# Reshaping a minibinder surface, one variant at a time

The target is a C_GCAxxG_C_C family protein from Marispirochaeta, and the binder is an 87-residue minibinder. Each variant below was built on the best design so far. Its replacements were carried forward only if predicted binding improved, and otherwise they were dropped. Every structure here is a computed model, and the binding outcomes are predictions too, with no measured affinities behind them.

Target sequence: MIRKKESIQDIVNAGLAGRENLNCAETILFAANQAYQLKLPPEALKLSAAFGGGMGVEKSCGAITGGIMAISTIFVKDRAKVDERFKEINRKLFNRVQDELGSTDCDRLKEMYRDEVIGCHNVIARIGGILEKLIDEELKKT

Starting design: NSNETAEEIADKIVRKVQKKPGGTILEAEKNDKDGYIVVIYAIEEDGETTYYAVVIRIADGQIGVASSTDEKQLRRYAQDLIDYVKQ

Here is the predicted structure of the unmutated complex.
């Protein structure tokens, strides 16, 4: 049974990215791993690394793709074709980030929110908050 | 930025914060013995204050960032970042 022990947003705000030298995708997956005690092994956590920087092609924000990995870990029990809930949950994540922040694209979010002092710290934390609210809502349905 | 010293990085941070609407520098301290610089500041926006800590390792300029709406919690996060840099 998955139980939230901490806030993803609080973990990001506490400086996880700097302490672990993480990109935005790693930050969100590592934070979710800690917040929900998912017990992901290091080799699974490394899968997030290549999704940073909009997957290298200015596409979806790494904080979102890191969140999708957390959704996969939590809501896909066996196989995507059997456990299809993640499809709607992913759609909600994208829609909520679009609605609250104005874009899901890496380059646009940087243009809108990148701070000259703290970089993307705040936008990553906000996406973390959106993600955890969504995860918590979906966990209550089961 | 690879050519900037930690002091130059900290000075730029202080200047940039002072230009921010609602920005206040609460602390800017260099600790040569333990090898870090810490800048603590606050941003007030729409009646809410958010506190930030930026900890810079002097040896290589690596930066850690933390934030909280609770100043005591932020200072605890700042100490955790400082403790990490000292290792």
């Amino acid at each position: 049974m998955i139980r939230k022990k901490e806030s993803i947003q609080d973990i990001v705000n506490a400086g996880l990215a700097g302490r672990e030298n993480l990109n935005c995708a790693e930050t969100i997956l590592f934070a979710a791993n800690q917040a929900y005690q998912l017990k992901l092994p290091p080799e699974a956590l490394k899968l997030s690394a290549a999704f940073g920087g909009g997957m290298g092609v200015e596409k979806s924000c790494g904080a979102i793709t890191g969140g999708i990995m957390a959704i996969s870990t939590i809501f896909v029990k066996d196989r995507a074709k059997v456990d299809e809930r993640f499809k709607e949950i992913n759609r909600k994540l994208f829609n909520r980030v679009q609605d609250e922040l104005g874009s899901t694209d890496c380059d646009r979010l940087k243009e809108m929110y990148r701070d000259e002092v703290i970089g993307c710290h705040n936008v990553i934390a906000r996406i973390g908050g959106i993600l955890e609210k969504l995860i918590d809502e979906e966990l209550k349905k089961t | 930025n690879s050519n900037e010293t930690a002091e130059e990085i900290a000075d730029k941070i202080v200047r940039k914060v002072q230009k921010k609407p609602g920005g206040t520098i609460l602390e800017a301290e260099k600790n040569d013995k333990d090898g870090y610089i810490v800048v603590i500041y606050a941003i007030e926006e729409d009646g809410e204050t958010t506190y930030y800590a930026v900890v810079i390792r002097i040896a290589d300029g690596q930066i850690g960032v933390a934030s909280s709406t609770d100043e005591k919690q932020l200072r605890r996060y700042a100490q955790d970042l400082i403790d990490y840099v000292k290792q």

The starting design sat across two patches of the target. One was a loop, Asp115 to Ile118, running into a helix with His121 and Asn122. The other was helical, with Asn13, Ala14 and Arg19. The binder's first helix placed Ile13 and Lys16 by the loop, where Lys20 formed a salt bridge with Asp115. From its strands, Tyr41 packed on Val117, Tyr52 and Val65 covered Ile118 and its neighbors, and Ala66 and Ser67 met Ala14 and Asn13. The second helix brought Tyr77, Leu81 and Tyr84 to the helical patch.

## 1. Isoleucine 13 to methionine, serine 67 to histidine

With isoleucine 13 replaced by methionine and serine 67 by histidine, predicted binding was about unchanged, so neither was carried forward. Met13 still packed on the target's Val117, as one oily side chain standing in for another. His67 kept the backbone pairing with Asn13 and a hydrogen bond to His121. The Lys20 salt bridge to Asp115 disappeared, at no evident predicted cost.

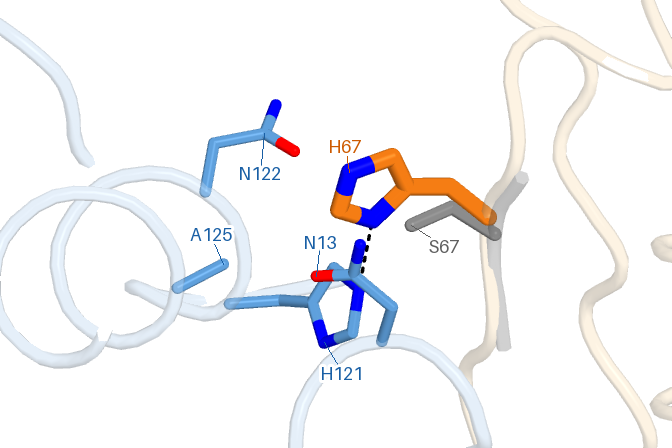
Close-up of binder serine 67 to histidine, old side chain in gray and new one in orange, with target residues Asn13, His121, Asn122 and Ala125 in blue. In every panel, a dashed line is a polar contact in that particular model; the text follows the consensus of the predictions, so the two can differ.

## 2. Tyrosine 84 to glutamine

Replacing tyrosine 84 with glutamine left predicted binding about unchanged, and the tyrosine stayed. On the second helix, Tyr84 had packed on the target's Arg19 and hydrogen-bonded to its backbone. Gln84 kept the packing but not the hydrogen bond, which suggests that this bond contributed little.

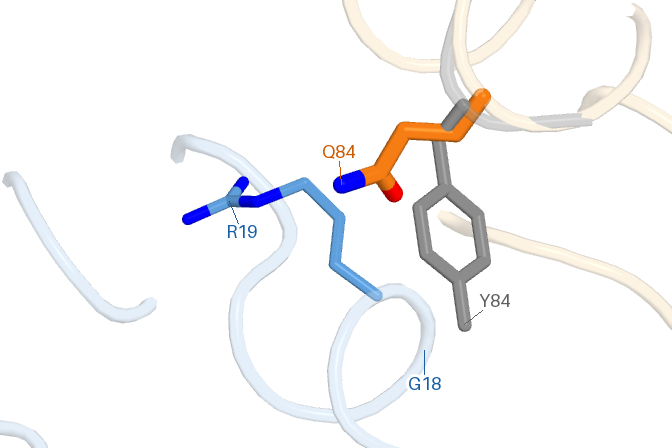
Close-up of binder tyrosine 84 to glutamine beside target residues Gly18 and Arg19.

## 3. Alanine 66 to phenylalanine

Phenylalanine in place of alanine 66 greatly reduced predicted binding, and the variant was dropped. Ala66, on the fourth strand, lay against the target's Ala14. Phe66 reached Gly15 as well, but Leu81 and Tyr84 both lost their contacts with Arg19. The likely reason is size: the ring seems too bulky for this close-fitting spot.

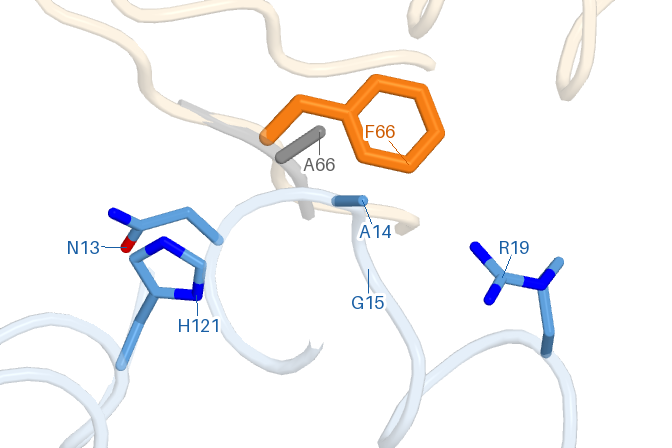
Close-up of binder alanine 66 to phenylalanine, with target residues Asn13, Ala14, Gly15, Arg19 and His121.

## 4. Lysine 16 to phenylalanine

Lysine 16 to phenylalanine made next to no difference to predicted binding, so the lysine was kept. Both side chains packed on the target's Glu116 and Val117 from the first helix. A positive charge therefore appears not to be required here, even with Glu116 alongside.

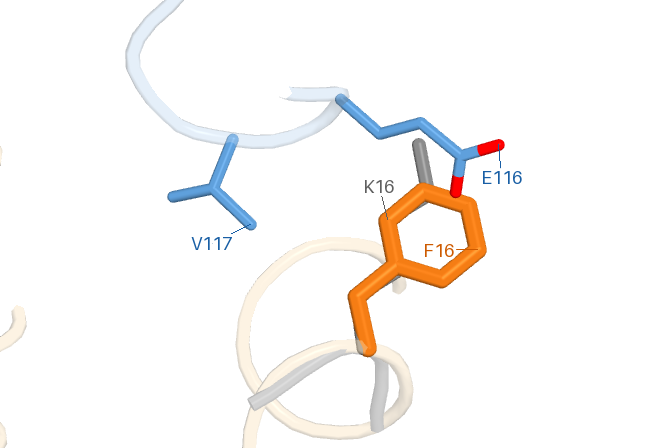
Close-up of binder lysine 16 to phenylalanine near target residues Glu116 and Val117.

## 5. Tyrosine 52 to phenylalanine, valine 54 to threonine

This variant paired tyrosine 52 to phenylalanine with valine 54 to threonine; predicted binding was reduced, and both were dropped. Tyr52, on the third strand, had packed on Ile118 and Asn122 and hydrogen-bonded to Asn122. Phe52, lacking the hydroxyl, kept only Ile118. Position 54 had little target contact before or after. The lost polar contact is a plausible cause, though the two replacements were not separated.

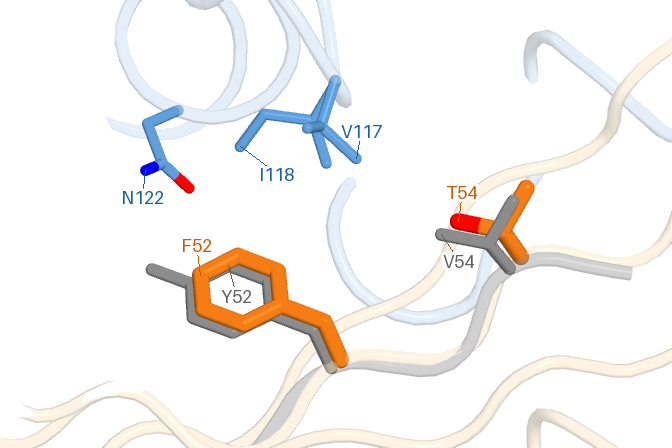
Close-up of binder tyrosine 52 to phenylalanine and valine 54 to threonine, with target residues Val117, Ile118 and Asn122.

## 6. Isoleucine 13 to leucine, tyrosine 77 to arginine

Isoleucine 13 to leucine together with tyrosine 77 to arginine gave unchanged predicted binding, and neither was adopted. Leu13 still packed on Val117. Arg77, on the second helix, kept Tyr77's packing on Asn13 and Ala14 and added a salt bridge to the target's Asp10. Elsewhere, Lys16 replaced Lys20 as Asp115's partner, and Leu81 came away from Arg19. The new charge pair may have been offset by such losses.

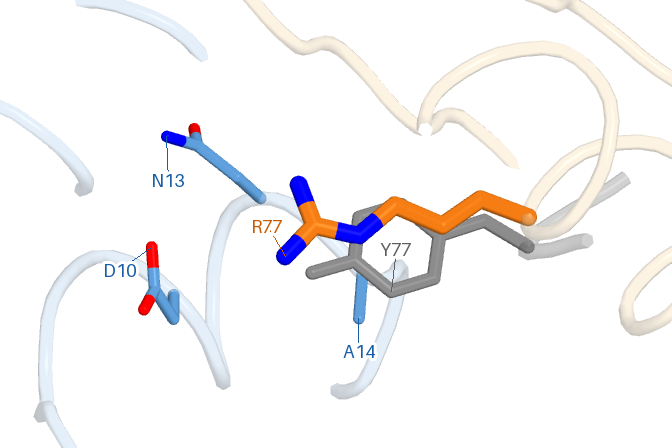
Close-up of binder tyrosine 77 to arginine, with target residues Asp10, Asn13 and Ala14.

## 7. Lysine 16 to arginine, leucine 81 to glutamine

Here lysine 16 became arginine and leucine 81 became glutamine, and predicted binding again held level, so the best design so far stood. Arg16 gained a salt bridge with Glu116 and a hydrogen bond to its backbone, while Gln81 added a hydrogen bond to Arg19. The earlier packing survived at both positions. The contacts do not explain why these additions brought no predicted gain.

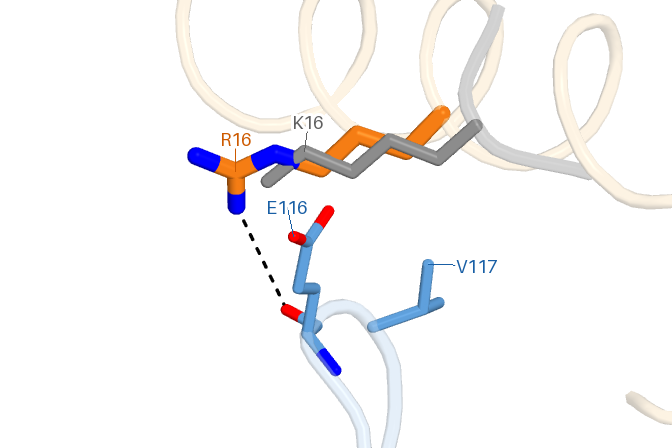
Close-up of binder lysine 16 to arginine, with target residues Glu116 and Val117.

## 8. Tyrosine 41 to histidine, glutamine 62 to tryptophan

Tyrosine 41 to histidine plus glutamine 62 to tryptophan greatly reduced predicted binding, and both were discarded. Tyr41 had packed on Val117 from the second strand, while Gln62 had only light contact with the target's Asn21. The variant could not be placed on the target with any confidence, so its contacts cannot be read, nor can the two replacements be told apart.

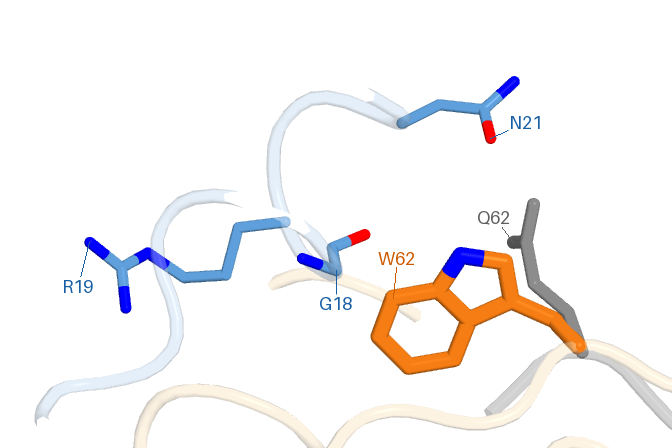
Close-up of binder glutamine 62 to tryptophan, the variant laid onto the earlier design's pose, with target residues Gly18, Arg19 and Asn21.

## 9. Alanine 66 to tyrosine, leucine 81 to tyrosine

When alanine 66 and leucine 81 were both replaced by tyrosine, predicted binding was greatly reduced, and the pair was dropped. Tyr66 packed on Ala14 and Gly15, much as Phe66 had. Tyr81 no longer held onto Arg19. Bulk at position 66 is again a likely problem, although the change at 81 may have contributed.

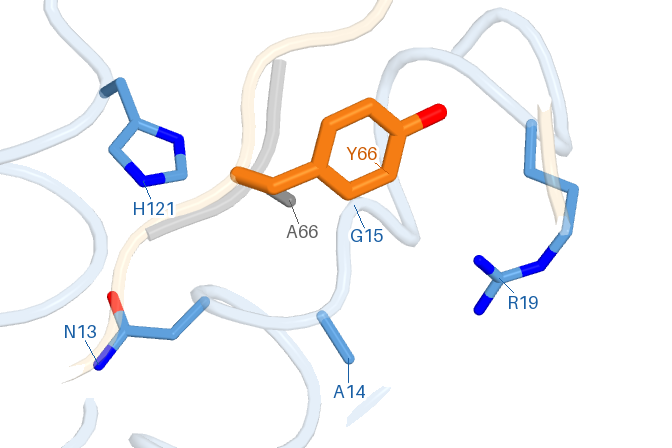
Close-up of binder alanine 66 to tyrosine, with target residues Asn13, Ala14, Gly15, Arg19 and His121.

## 10. Glycine 64 to methionine

Glycine 64 to methionine improved predicted binding, and Met64 was carried forward into a new best design. Gly64, on the fourth strand, had only grazed the target's Gly18. Met64 packed on both Gly18 and Arg19, while Tyr52 gave up its packing on Asn122 but not its hydrogen bond. The gain probably came from a flexible, nonpolar side chain covering surface that glycine left open.

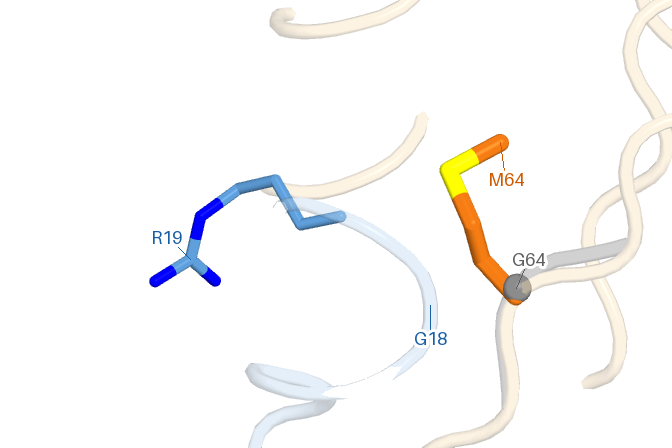
Close-up of binder glycine 64 to methionine, with target residues Gly18 and Arg19.

## 11. Lysine 20 to arginine

Exchanging lysine 20 for arginine left predicted binding unchanged, and the lysine remained. This loop residue formed a salt bridge with the target's Asp115 in either form. That fits a like-for-like swap of one positive charge for another.

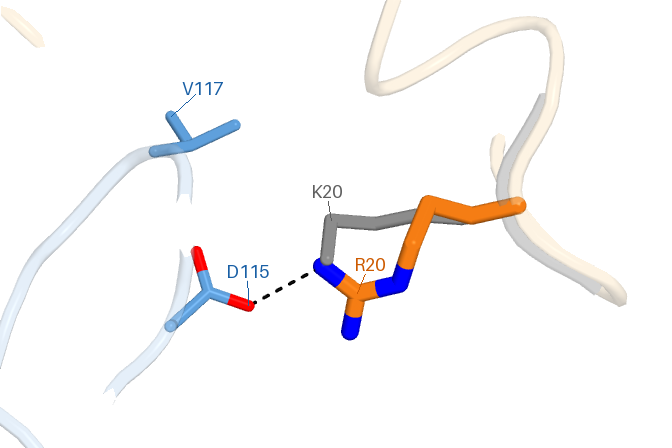
Close-up of binder lysine 20 to arginine, with target residues Asp115 and Val117.

## 12. Lysine 20 to tyrosine, tyrosine 41 to glutamate

Lysine 20 to tyrosine, combined with tyrosine 41 to glutamate, reduced predicted binding, and neither was kept. Tyr20 could not replace the salt bridge to Asp115, and Glu41 lost the packing on Val117. A negative charge is probably a poor fit beside a nonpolar valine and the acidic Asp115 and Glu116, but the shares of the two replacements are unknown.

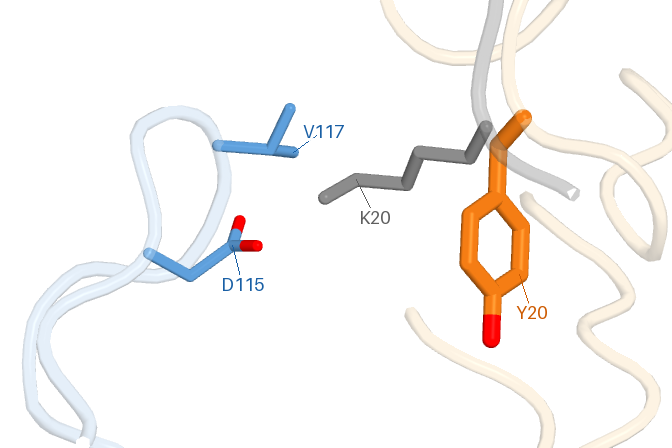
Close-up of binder lysine 20 to tyrosine, with target residues Asp115 and Val117.

## 13. Lysine 16 to glutamine, alanine 66 to threonine

With lysine 16 changed to glutamine and alanine 66 to threonine, predicted binding was reduced, and the best design so far was retained. Gln16 still packed on Glu116 and Val117, and Thr66 on Ala14. The listed contacts hardly account for the drop. Threonine's extra size is one possible cause.

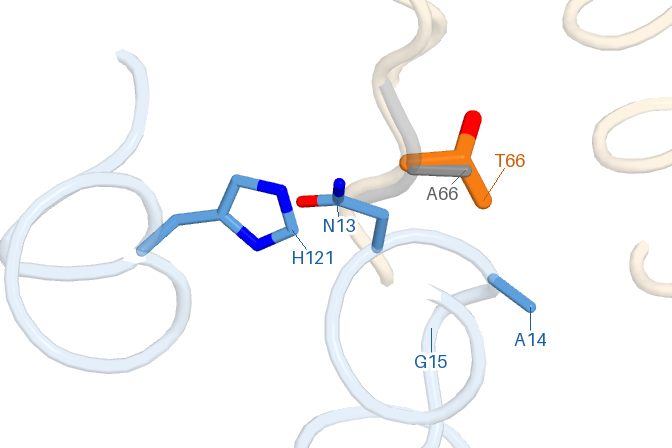
Close-up of binder alanine 66 to threonine, with target residues Asn13, Ala14, Gly15 and His121.

## 14. Tyrosine 41 to phenylalanine, methionine 64 to glycine

Tyrosine 41 to phenylalanine, with methionine 64 returned to glycine, reduced predicted binding, so Met64 stayed in place. Phe41 still packed on Val117. Gly64 gave up the packing on Gly18 and Arg19, which mirrors the earlier gain from methionine, though any effect of Phe41 remains unseparated.

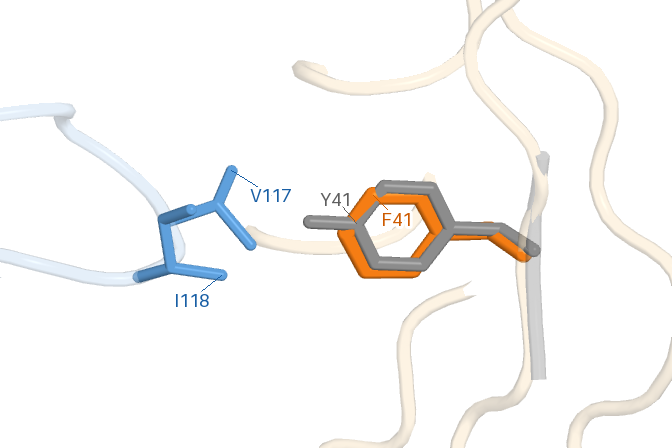
Close-up of binder tyrosine 41 to phenylalanine, with target residues Val117 and Ile118.

## 15. Valine 17 to tyrosine, glutamine 62 to aspartate

Valine 17 to tyrosine and glutamine 62 to aspartate together reduced predicted binding, and both were dropped. Tyr17, on the first helix, gained a hydrogen bond to Asp115, but Tyr41 lost its packing on Val117. In the best design so far, Gln62 hydrogen-bonded to Gly18's backbone; Asp62 held no steady contact. Either disturbance could be responsible.

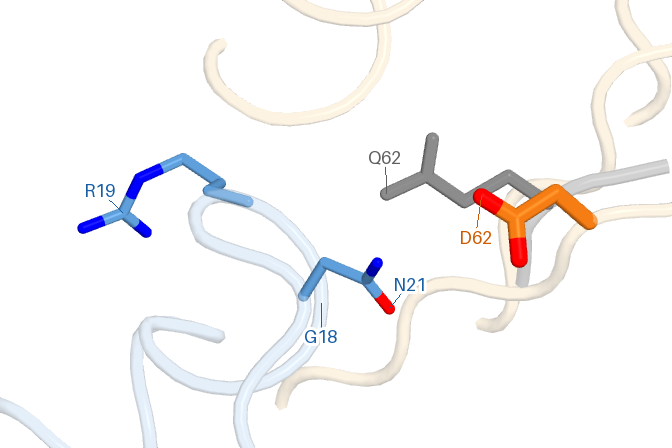
Close-up of binder glutamine 62 to aspartate, with target residues Gly18, Arg19 and Asn21.

## 16. Lysine 16 to glutamine, alanine 66 to leucine

Pairing lysine 16 to glutamine with alanine 66 to leucine greatly reduced predicted binding, and the variant went no further. Gln16 packed as lysine had, and Leu66 still touched Ala14, but Met64 lost its packing on Arg19. Leucine is nonpolar like alanine, so its larger size is the likelier difficulty.

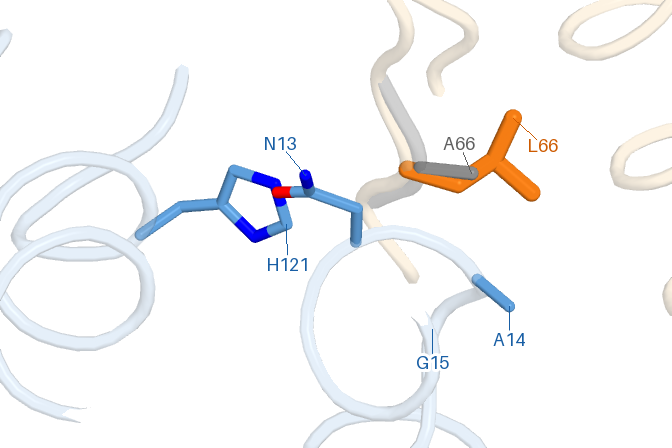
Close-up of binder alanine 66 to leucine, with target residues Asn13, Ala14, Gly15 and His121.

## 17. Lysine 16 to isoleucine, tyrosine 84 to phenylalanine

Lysine 16 to isoleucine and tyrosine 84 to phenylalanine improved predicted binding, and both were carried forward. Ile16 packed on Glu116 and Val117 as lysine had. Phe84 kept its packing on Arg19 without the hydrogen bond to the backbone. No new contact explains the gain, and it cannot be assigned to either replacement.

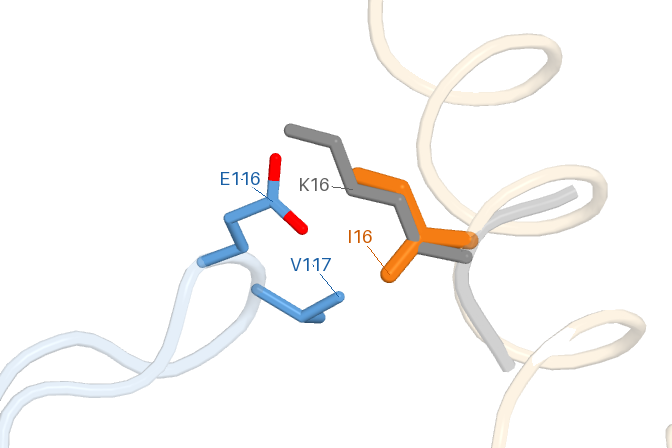
Close-up of binder lysine 16 to isoleucine, with target residues Glu116 and Val117.

## 18. Tyrosine 41 to tryptophan, valine 65 to isoleucine

Tyrosine 41 to tryptophan with valine 65 to isoleucine left predicted binding about where it was, and neither was taken up. Trp41 packed on Ile118 as well as Val117, and Ile65 kept valine's contacts with Ile118 and His121. Both replacements preserved the nonpolar character of this patch, which may be why little changed.

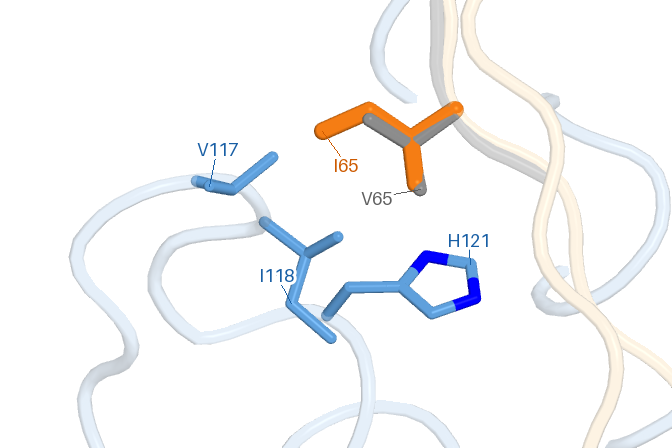
Close-up of binder valine 65 to isoleucine, with target residues Val117, Ile118 and His121.

## The overall best design

The best design overall carried three replacements: lysine 16 to isoleucine, glycine 64 to methionine and tyrosine 84 to phenylalanine. Its predicted binding was greatly improved over the starting design.

Final design: NSNETAEEIADKIVRIVQKKPGGTILEAEKNDKDGYIVVIYAIEEDGETTYYAVVIRIADGQIMVASSTDEKQLRRYAQDLIDFVKQ

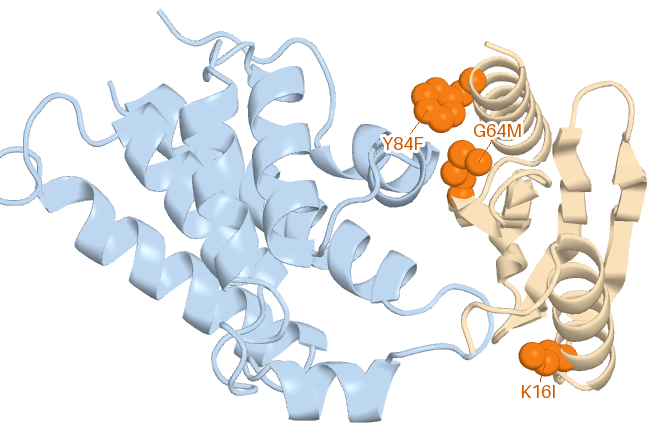
The whole final complex, target in pale blue and binder in pale orange, with the side chains that differ from the start as orange spheres.

## What this target wants from a binder

The predictions favored a small residue at position 66, against the target's Ala14. Phenylalanine alone was strongly unfavorable there, and tyrosine, leucine and threonine all appeared in weakened variants, though with companions. Position 64 favored a side chain that fills space over Gly18 and Arg19, as methionine did.

Around Val117 and Ile118, the predictions favored nonpolar or aromatic contact. Methionine or leucine at 13, isoleucine at 65 and tryptophan at 41 were tolerated in paired variants, while histidine or glutamate at 41 occurred only in weaker ones. Tyrosine is the safer choice at 52, where it also hydrogen-bonds to Asn122. Glutamine is likewise safer at 62, since both variants that changed it lost ground, but neither position was tested alone.

Position 16 was permissive: phenylalanine was neutral, and isoleucine came with a gain shared with Phe84. At 84, packing on Arg19 seemed to matter more than the hydrogen bond. A positive charge at 20 suits Asp115, yet its salt bridge vanished from two variants without a predicted penalty. The main things to avoid are bulk at 66, an empty position 64 and negative charge near the acidic loop.